# Antibody Fv variants against a RelE/ParE family toxin

The target is a type II toxin-antitoxin system RelE/ParE family toxin from Flavobacteriales.

Target sequence: MRIIWSSKAETDLYNIIGYIHEYSPLNAKKVLKSILEFSETFANRPYKYQKEEFFNDESVRRAVTYSYRIVYKIYKEDIKILRVFNTRQQPNKI

Starting Fv, numbered sequentially along each of its heavy (HC) and light (LC) chains: VH: QVQLVQSGAEVKKPGSSVKVSCKASGGIFSRMVFSWVRQAPGQGLEYLGYILVIILTTNYNEKFKGRVTITADKSTSTAYMELSSLRSEDTAVYYCARAKFSFSSRKIGIDVWGQGTMVTVSS VL: DVVMTQSPLSLPVTLGQPASISCRSSQSLYRPNLGNFLNWFQQRPGQSPRRLIYKARLRSSGVPDRFSGSGSGTDFTLKISRVEAEDVGVYYCMQNFHDPWTFGQGTKLEIK

The two are predicted to dock like this:
């Protein structure tokens, strides 16, 4: 299975990393690496993580690693990263 | 359509330094990767290094590590390559090239080239 | 460093005939599910290089379909189905999988 990044997810990640870099260039590098490595594991077990409830679609999953939530969709031969969120700024209840 | 425009030709003496600029337009500069490649007269292509602008992280060809410095200025949308302790064998055309960072593979590919900057090192 | 070996280094071709350029890597460029990290560049006389092919087989935008790339692992080929006068120049393969990135020696294509 191939990992593909949507333009929205790419923008999400660039914004997260750009923000971190202003405070800690070393941490920005570590976070970028961590998120990319985590997303690469989705191809091994695509349904391992829970359904993203707001999509009402079994193929849309939510994976959480410490400070970040990654929303992705499972296709026949691809996994598409849809969004990346920083969970530390906990949004209001949905 | 990204465009890359490099600074003009330079003539340098051995032992000095040269700094070549590469101004980008037609995209989001902070999301770009700039690589540098040189070509000595009548010779092939040689990779020097790159800069990932979003985090200002560099990677250098070990052959040139210690003599090459690659930087980027977000405010002017310009990448730079500086080569120090110049020798006659550093005479070459120096190219900047825009590269894409692949989020899936963490690899970087060259897709757009600047026009080249001739650097001549002579006594 | 990964050594990229092109053959032939000089390629005289009759206009309208096919041309083929070989590129061999000293290490595999293949990654499962992602393909091969092998690129082909064209450098016309007096010009900057231009990317023709990336990931061994994918044509860049604006590149004519008479150019095609093939191969996997360590052995790669660039083909031109019908050589035109504008195809004169030097062709380079490049690997972007192993550090540092390395180029082949170049193949000079000429019309004979």

Every structure and binding outcome here comes from computation rather than experiment.

## HC I54L + HC I55K + LC N33I

With HC I54L + HC I55K + LC N33I, the complex is predicted to form much less readily. In the starting design, our first baseline, HC I54 rests on target Y14, while HC I55 lies against target H21 and K29 and makes a backbone hydrogen bond to that histidine. LC N33 only grazes the target's N-terminus. The mutant has no reliable pose. A lysine beside target K29 could be repelled, but the three effects cannot be separated.

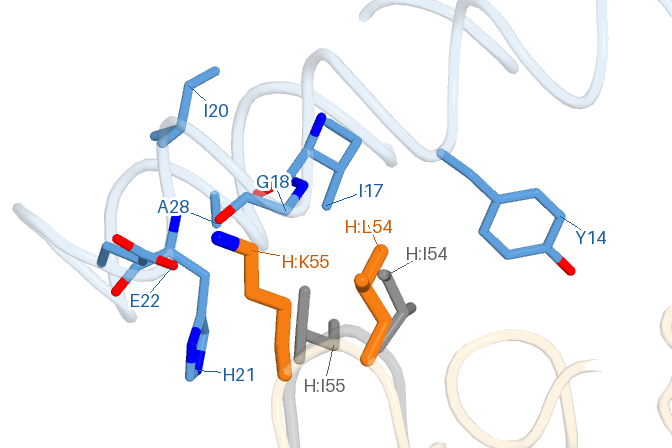
HC I55K + HC I54L laid onto the baseline pose near target Y14 and H21, with old side chains gray, new ones orange and target residues blue. The close-ups each come from a single predicted structure, whose polar contacts are dashed; the text follows the consensus of the predictions, so the two can differ.

## HC I54S + HC L56N + LC N33Q

HC I54S + HC L56N + LC N33Q is expected to impair binding. HC S54 still meets target Y14, and LC 33 stays marginal, but HC N56 loses most of the leucine's contact with target H21. Making CDR-H2 more polar plausibly weakens its fit against this helix.

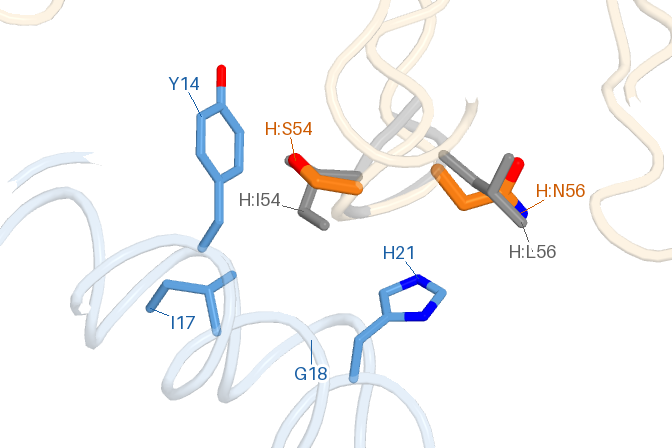
HC I54S + HC L56N beside target Y14, I17, G18 and H21.

## HC R31V + HC I55Y + HC S104Y

For HC R31V + HC I55Y + HC S104Y, the computed verdict is a large loss. In the baseline, HC R31 leans on target Y14, HC I55 on target H21 and K29, and HC S104 brushes target I3 and W5. Two added rings may crowd the interface, though there is no trustworthy pose to check.

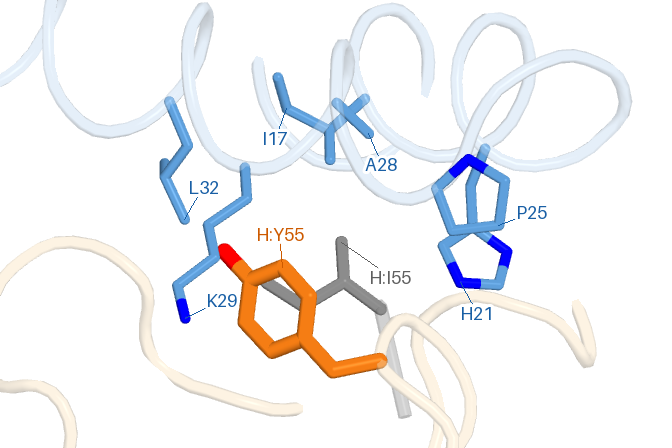
HC I55Y among target I17, H21, A28, K29 and L32.

## HC F101L

After HC F101L, the modelled complex forms more readily. The CDR-H3 phenylalanine sits against target L36, whereas the smaller leucine only skims target L32 and L36. Lighter contact does not itself explain the gain. This mutant becomes the baseline.

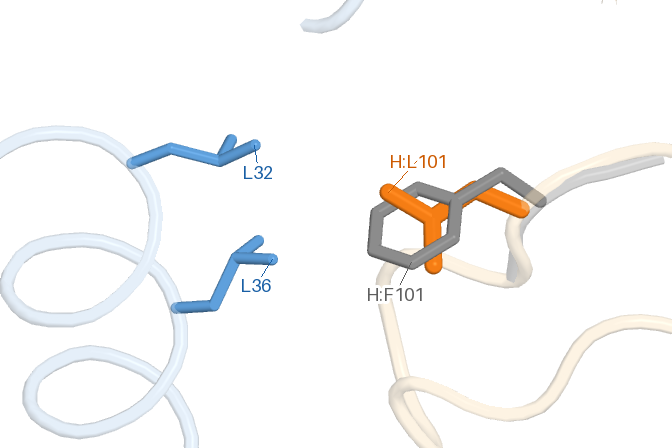
HC F101L next to target L32 and L36.

## HC I55Y

HC I55Y alone is predicted to impair binding severely. The isoleucine fits against target H21, A28 and K29, and with tyrosine no convincing complex emerges. I infer that this spot between helices prefers a compact aliphatic group. The replacement could also account for the earlier loss in combination.

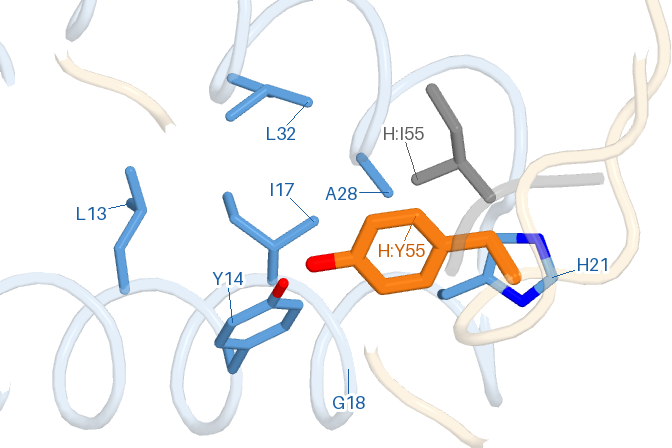
HC I55Y with target I17, H21, A28 and L32.

## HC R106G

The prediction for HC R106G is a large loss. The arginine lies along target L36 and E37 and forms salt bridges with target E37 and E40. Glycine keeps no stable contact. New contacts from HC I55 to target I17 and from the HC F103 backbone to target W5 apparently cannot make up for leaving the acidic pair unpartnered.

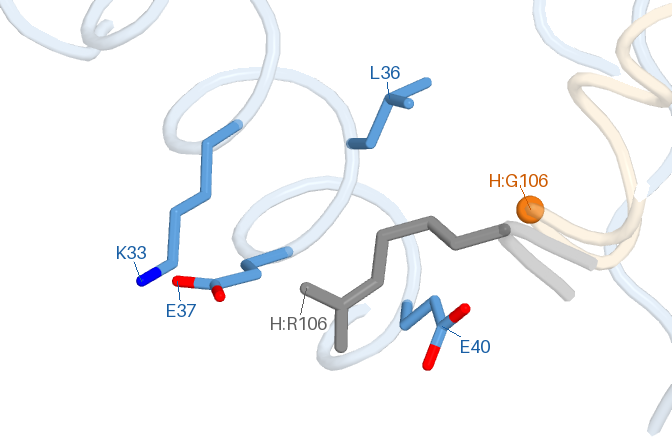
HC R106G opposite target L36, E37 and E40.

## HC F103L

With HC F103L, the complex is expected to form far less readily. The phenylalanine touches target W5, E10, L13, Y14 and L36, spanning a strand and two helices. The leucine mutant cannot be placed with confidence, which suggests that this site needs the ring's size and shape as well as its hydrophobicity.

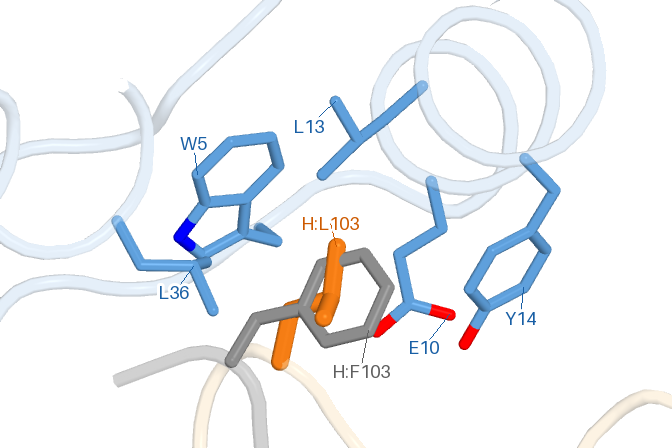
HC F103L amid target W5, E10, L13, Y14 and L36.

## HC T57D

HC T57D is predicted to improve binding. Threonine hardly reaches target K29, but aspartate settles against it and forms a salt bridge, and HC I54 picks up target G18. Pairing the lysine's charge is the likely benefit. The replacement joins HC F101L in the baseline.

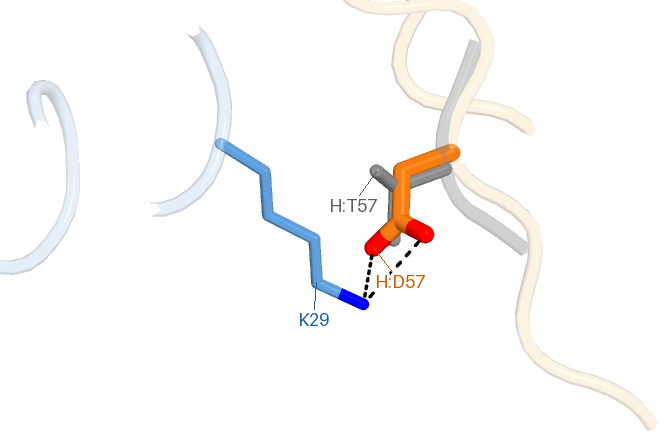
HC T57D beside target K29.

## HC R31Y

For HC R31Y, the computed verdict is a loss. The CDR-H1 arginine hydrogen-bonds to target T11 and rests on both that residue and target Y14. Tyrosine keeps the latter contact and hydrogen-bonds to target N15, but lets go of target T11, which may be the cost.

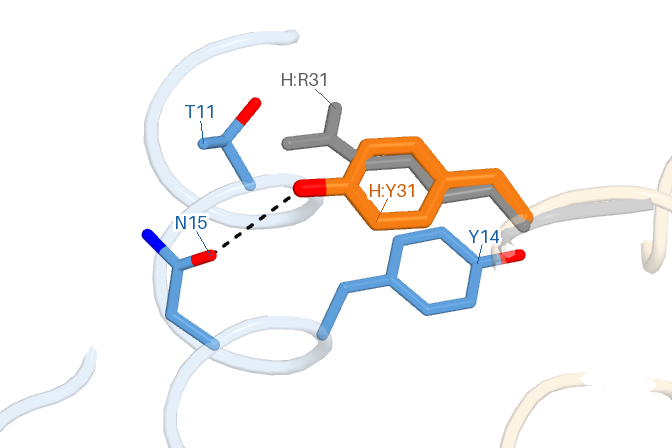
HC R31Y near target T11, Y14 and N15.

## LC R57S

After LC R57S, the modelled complex forms about as readily as before. Neither side chain at this CDR-L2 position makes lasting contact with the target, so removing the charge seems immaterial. The baseline keeps arginine.

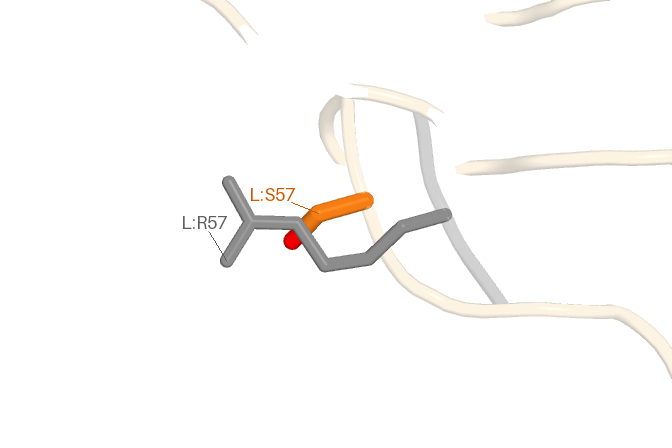
LC R57S, with no target residue close enough to draw.

## HC S102D + LC L34N + LC W101L

HC S102D + LC L34N + LC W101L is expected to improve binding. None of these positions holds a steady target contact before or after. Elsewhere, LC N33 gains a hydrogen bond to the backbone of target M1, and HC I54 loses target G18. The effect looks indirect, perhaps through loop shape, and no single replacement can be credited. All three enter the baseline.

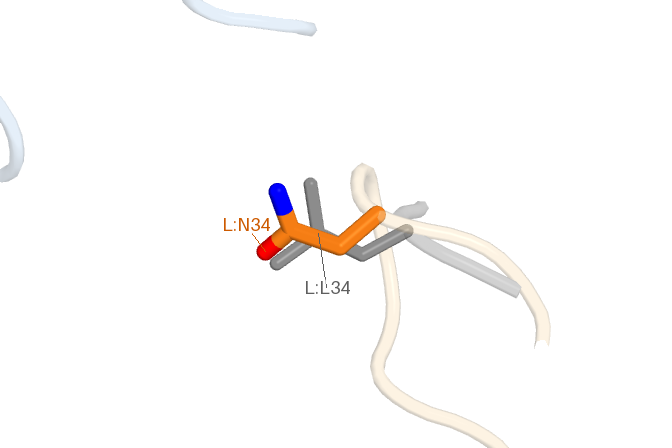
LC L34N, with no target residue within drawing range.

## HC L56G + HC F103L + LC L101W

The prediction for HC L56G + HC F103L + LC L101W is a large loss. HC G56 scarcely reaches target H21, and HC L103 keeps the ring's other partners but loses target Y14. The restored LC W101 makes no stable contact. Thinner packing is a reasonable explanation, particularly as HC F103L is already costly alone.

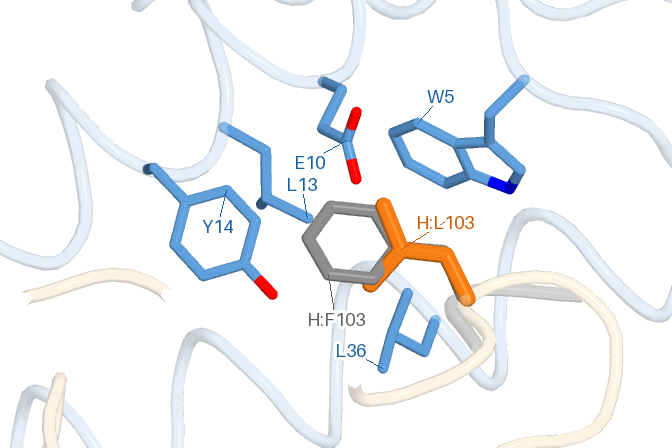
HC F103L surrounded by target W5, E10, L13, Y14 and L36.

## LC N33R

With LC N33R, the complex is predicted to form about as readily. Arginine gives up the hydrogen bond to the target M1 backbone, still touches that residue, and adds contact with target A43 and a hydrogen bond to target N44. The trade appears even, and asparagine stays.

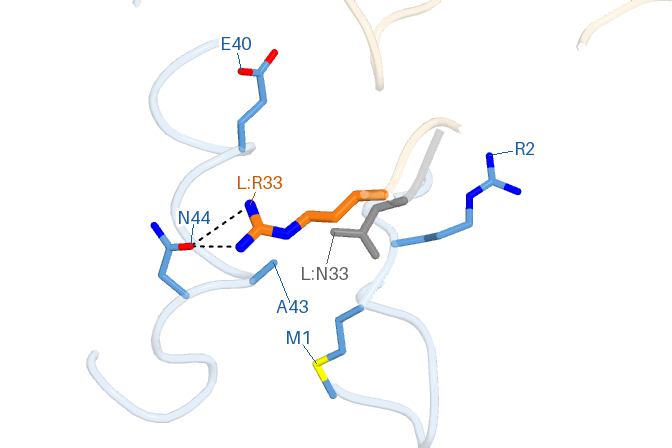
LC N33R near target M1, A43 and N44.

## HC I55Y + HC D57T + LC N33I

HC I55Y + HC D57T + LC N33I is expected to impair binding greatly. Here the tyrosine does find a place, against target I17, H21, A28 and L32, but without the backbone hydrogen bond to the histidine. HC T57 forfeits the salt bridge to target K29, HC L56 leaves target H21, and HC R31 leaves target T11.

LC I33 exchanges target M1 for target I3 and E40, pairing backbones with the former, and LC R31 gains a salt bridge to target E40. The heavy-chain losses seem to outweigh these additions.

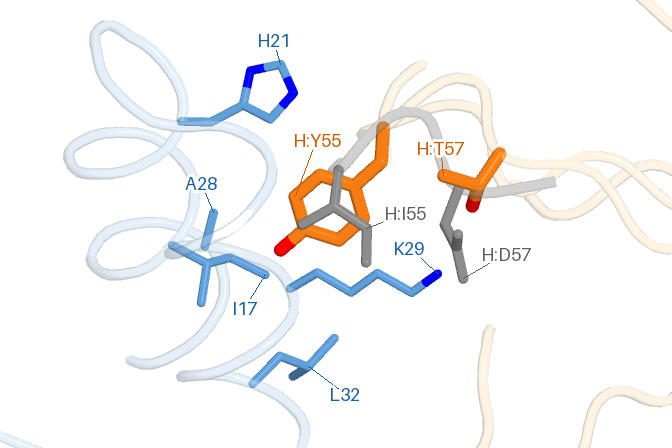
HC I55Y + HC D57T with target I17, H21, A28, K29 and L32.

## LC N33Q

For LC N33Q, the computed verdict is neutral. Glutamine leaves target M1, hydrogen-bonds to the backbone of target E40 and touches target A43. This edge of the interface seems to offer polar side chains several equivalent partners. The baseline is unchanged.

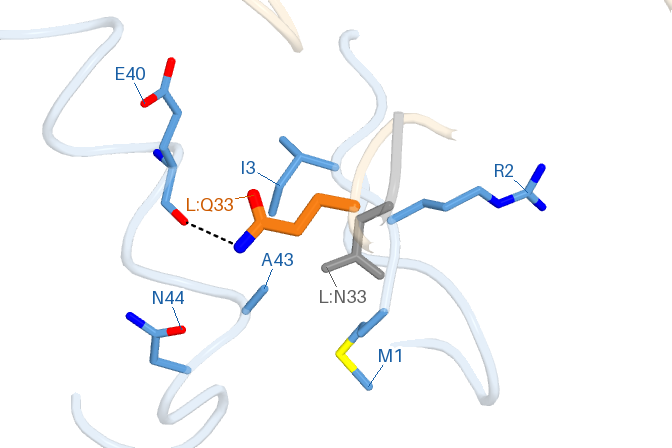
LC N33Q near target M1, E40 and A43.

## HC R31F

After HC R31F, the modelled complex forms about as readily. Arginine's hydrogen bonds to target T11 and N15 go, but phenylalanine still covers target T11 and Y14 and adds a backbone hydrogen bond to the latter. HC I54 regains target G18. Keeping target T11 may explain why this ring fares better than tyrosine, although the baselines differ. Arginine is retained.

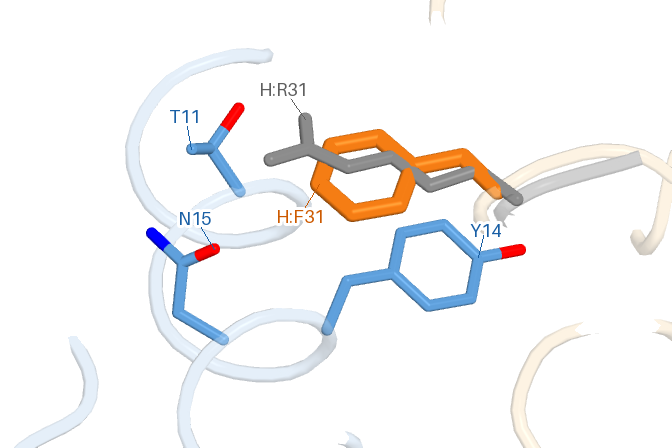
HC R31F beside target T11, Y14 and N15.

## HC I55S + HC F103K + HC R106K

HC I55S + HC F103K + HC R106K is predicted to impair binding severely, and no dependable pose remains. Serine shrinks the side chain facing target H21, A28 and K29, one lysine brings charge to the hydrophobic site by target W5 and L13, and the other replaces the arginine bridging target E37 and E40. Whether that last, conservative change is tolerable alone is unknown.

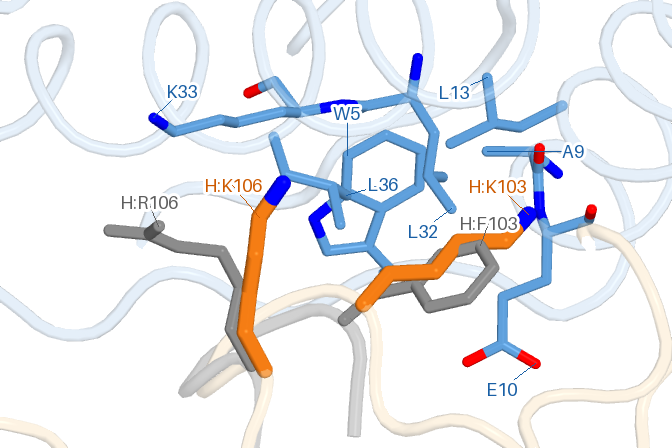
HC F103K + HC R106K laid onto the baseline pose near target W5, E10, L13 and L36.

## HC F103D

The prediction for HC F103D is a large loss, with no credible pose. A short carboxylate presumably cannot cover target W5, L13, Y14 and L36 as the ring does, and it may be repelled by target E10. The baseline keeps phenylalanine.

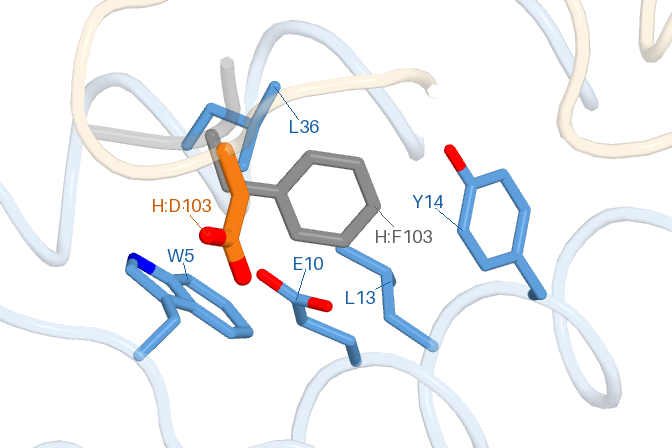
HC F103D laid onto the baseline pose among target W5, E10, L13, Y14 and L36.

## HC T57D + HC F101L + HC S102D + LC L34N + LC W101L

The best design in the series carries these five replacements. It has a confidently modelled interface and is predicted to bind far better than the start.

Final Fv: VH: QVQLVQSGAEVKKPGSSVKVSCKASGGIFSRMVFSWVRQAPGQGLEYLGYILVIILDTNYNEKFKGRVTITADKSTSTAYMELSSLRSEDTAVYYCARAKLDFSSRKIGIDVWGQGTMVTVSS VL: DVVMTQSPLSLPVTLGQPASISCRSSQSLYRPNNGNFLNWFQQRPGQSPRRLIYKARLRSSGVPDRFSGSGSGTDFTLKISRVEAEDVGVYYCMQNFHDPLTFGQGTKLEIK

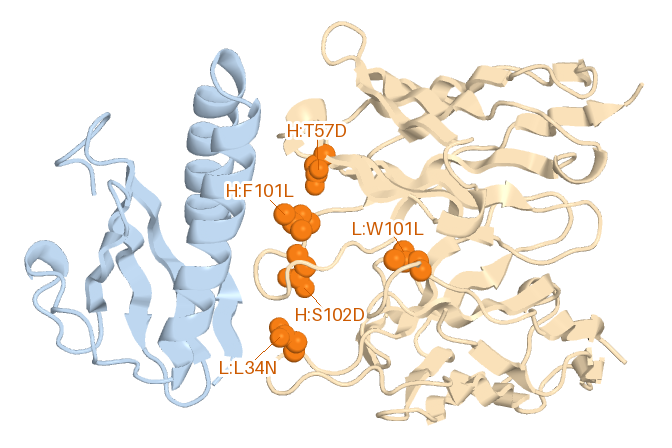
The whole final complex, with the target pale blue, the binder pale orange and side chains that differ from the start as orange spheres.

## What the target wants

The predictions favor an interface carried by the heavy chain, with hydrophobic contacts flanked by charge pairs. They prefer phenylalanine at HC 103 against target W5, L13, Y14 and L36, and isoleucine at HC 55 against target H21, A28 and K29. Arginine at HC 106 matches target E37 and E40, and aspartate at HC 57 matches target K29.

Leucine is favored over phenylalanine at HC 101. Aliphatic residues at HC 54 and HC 56 also look useful, as does HC S102D + LC L34N + LC W101L, but that evidence comes only from combined replacements. There is more freedom at HC 31, where arginine and phenylalanine both cover target T11 and Y14, and at LC 33, which accepts asparagine, glutamine or arginine.

The predictions argue against tyrosine at HC 55 or HC 31, a smaller or charged residue at HC 103, and removing the side chain at HC 106.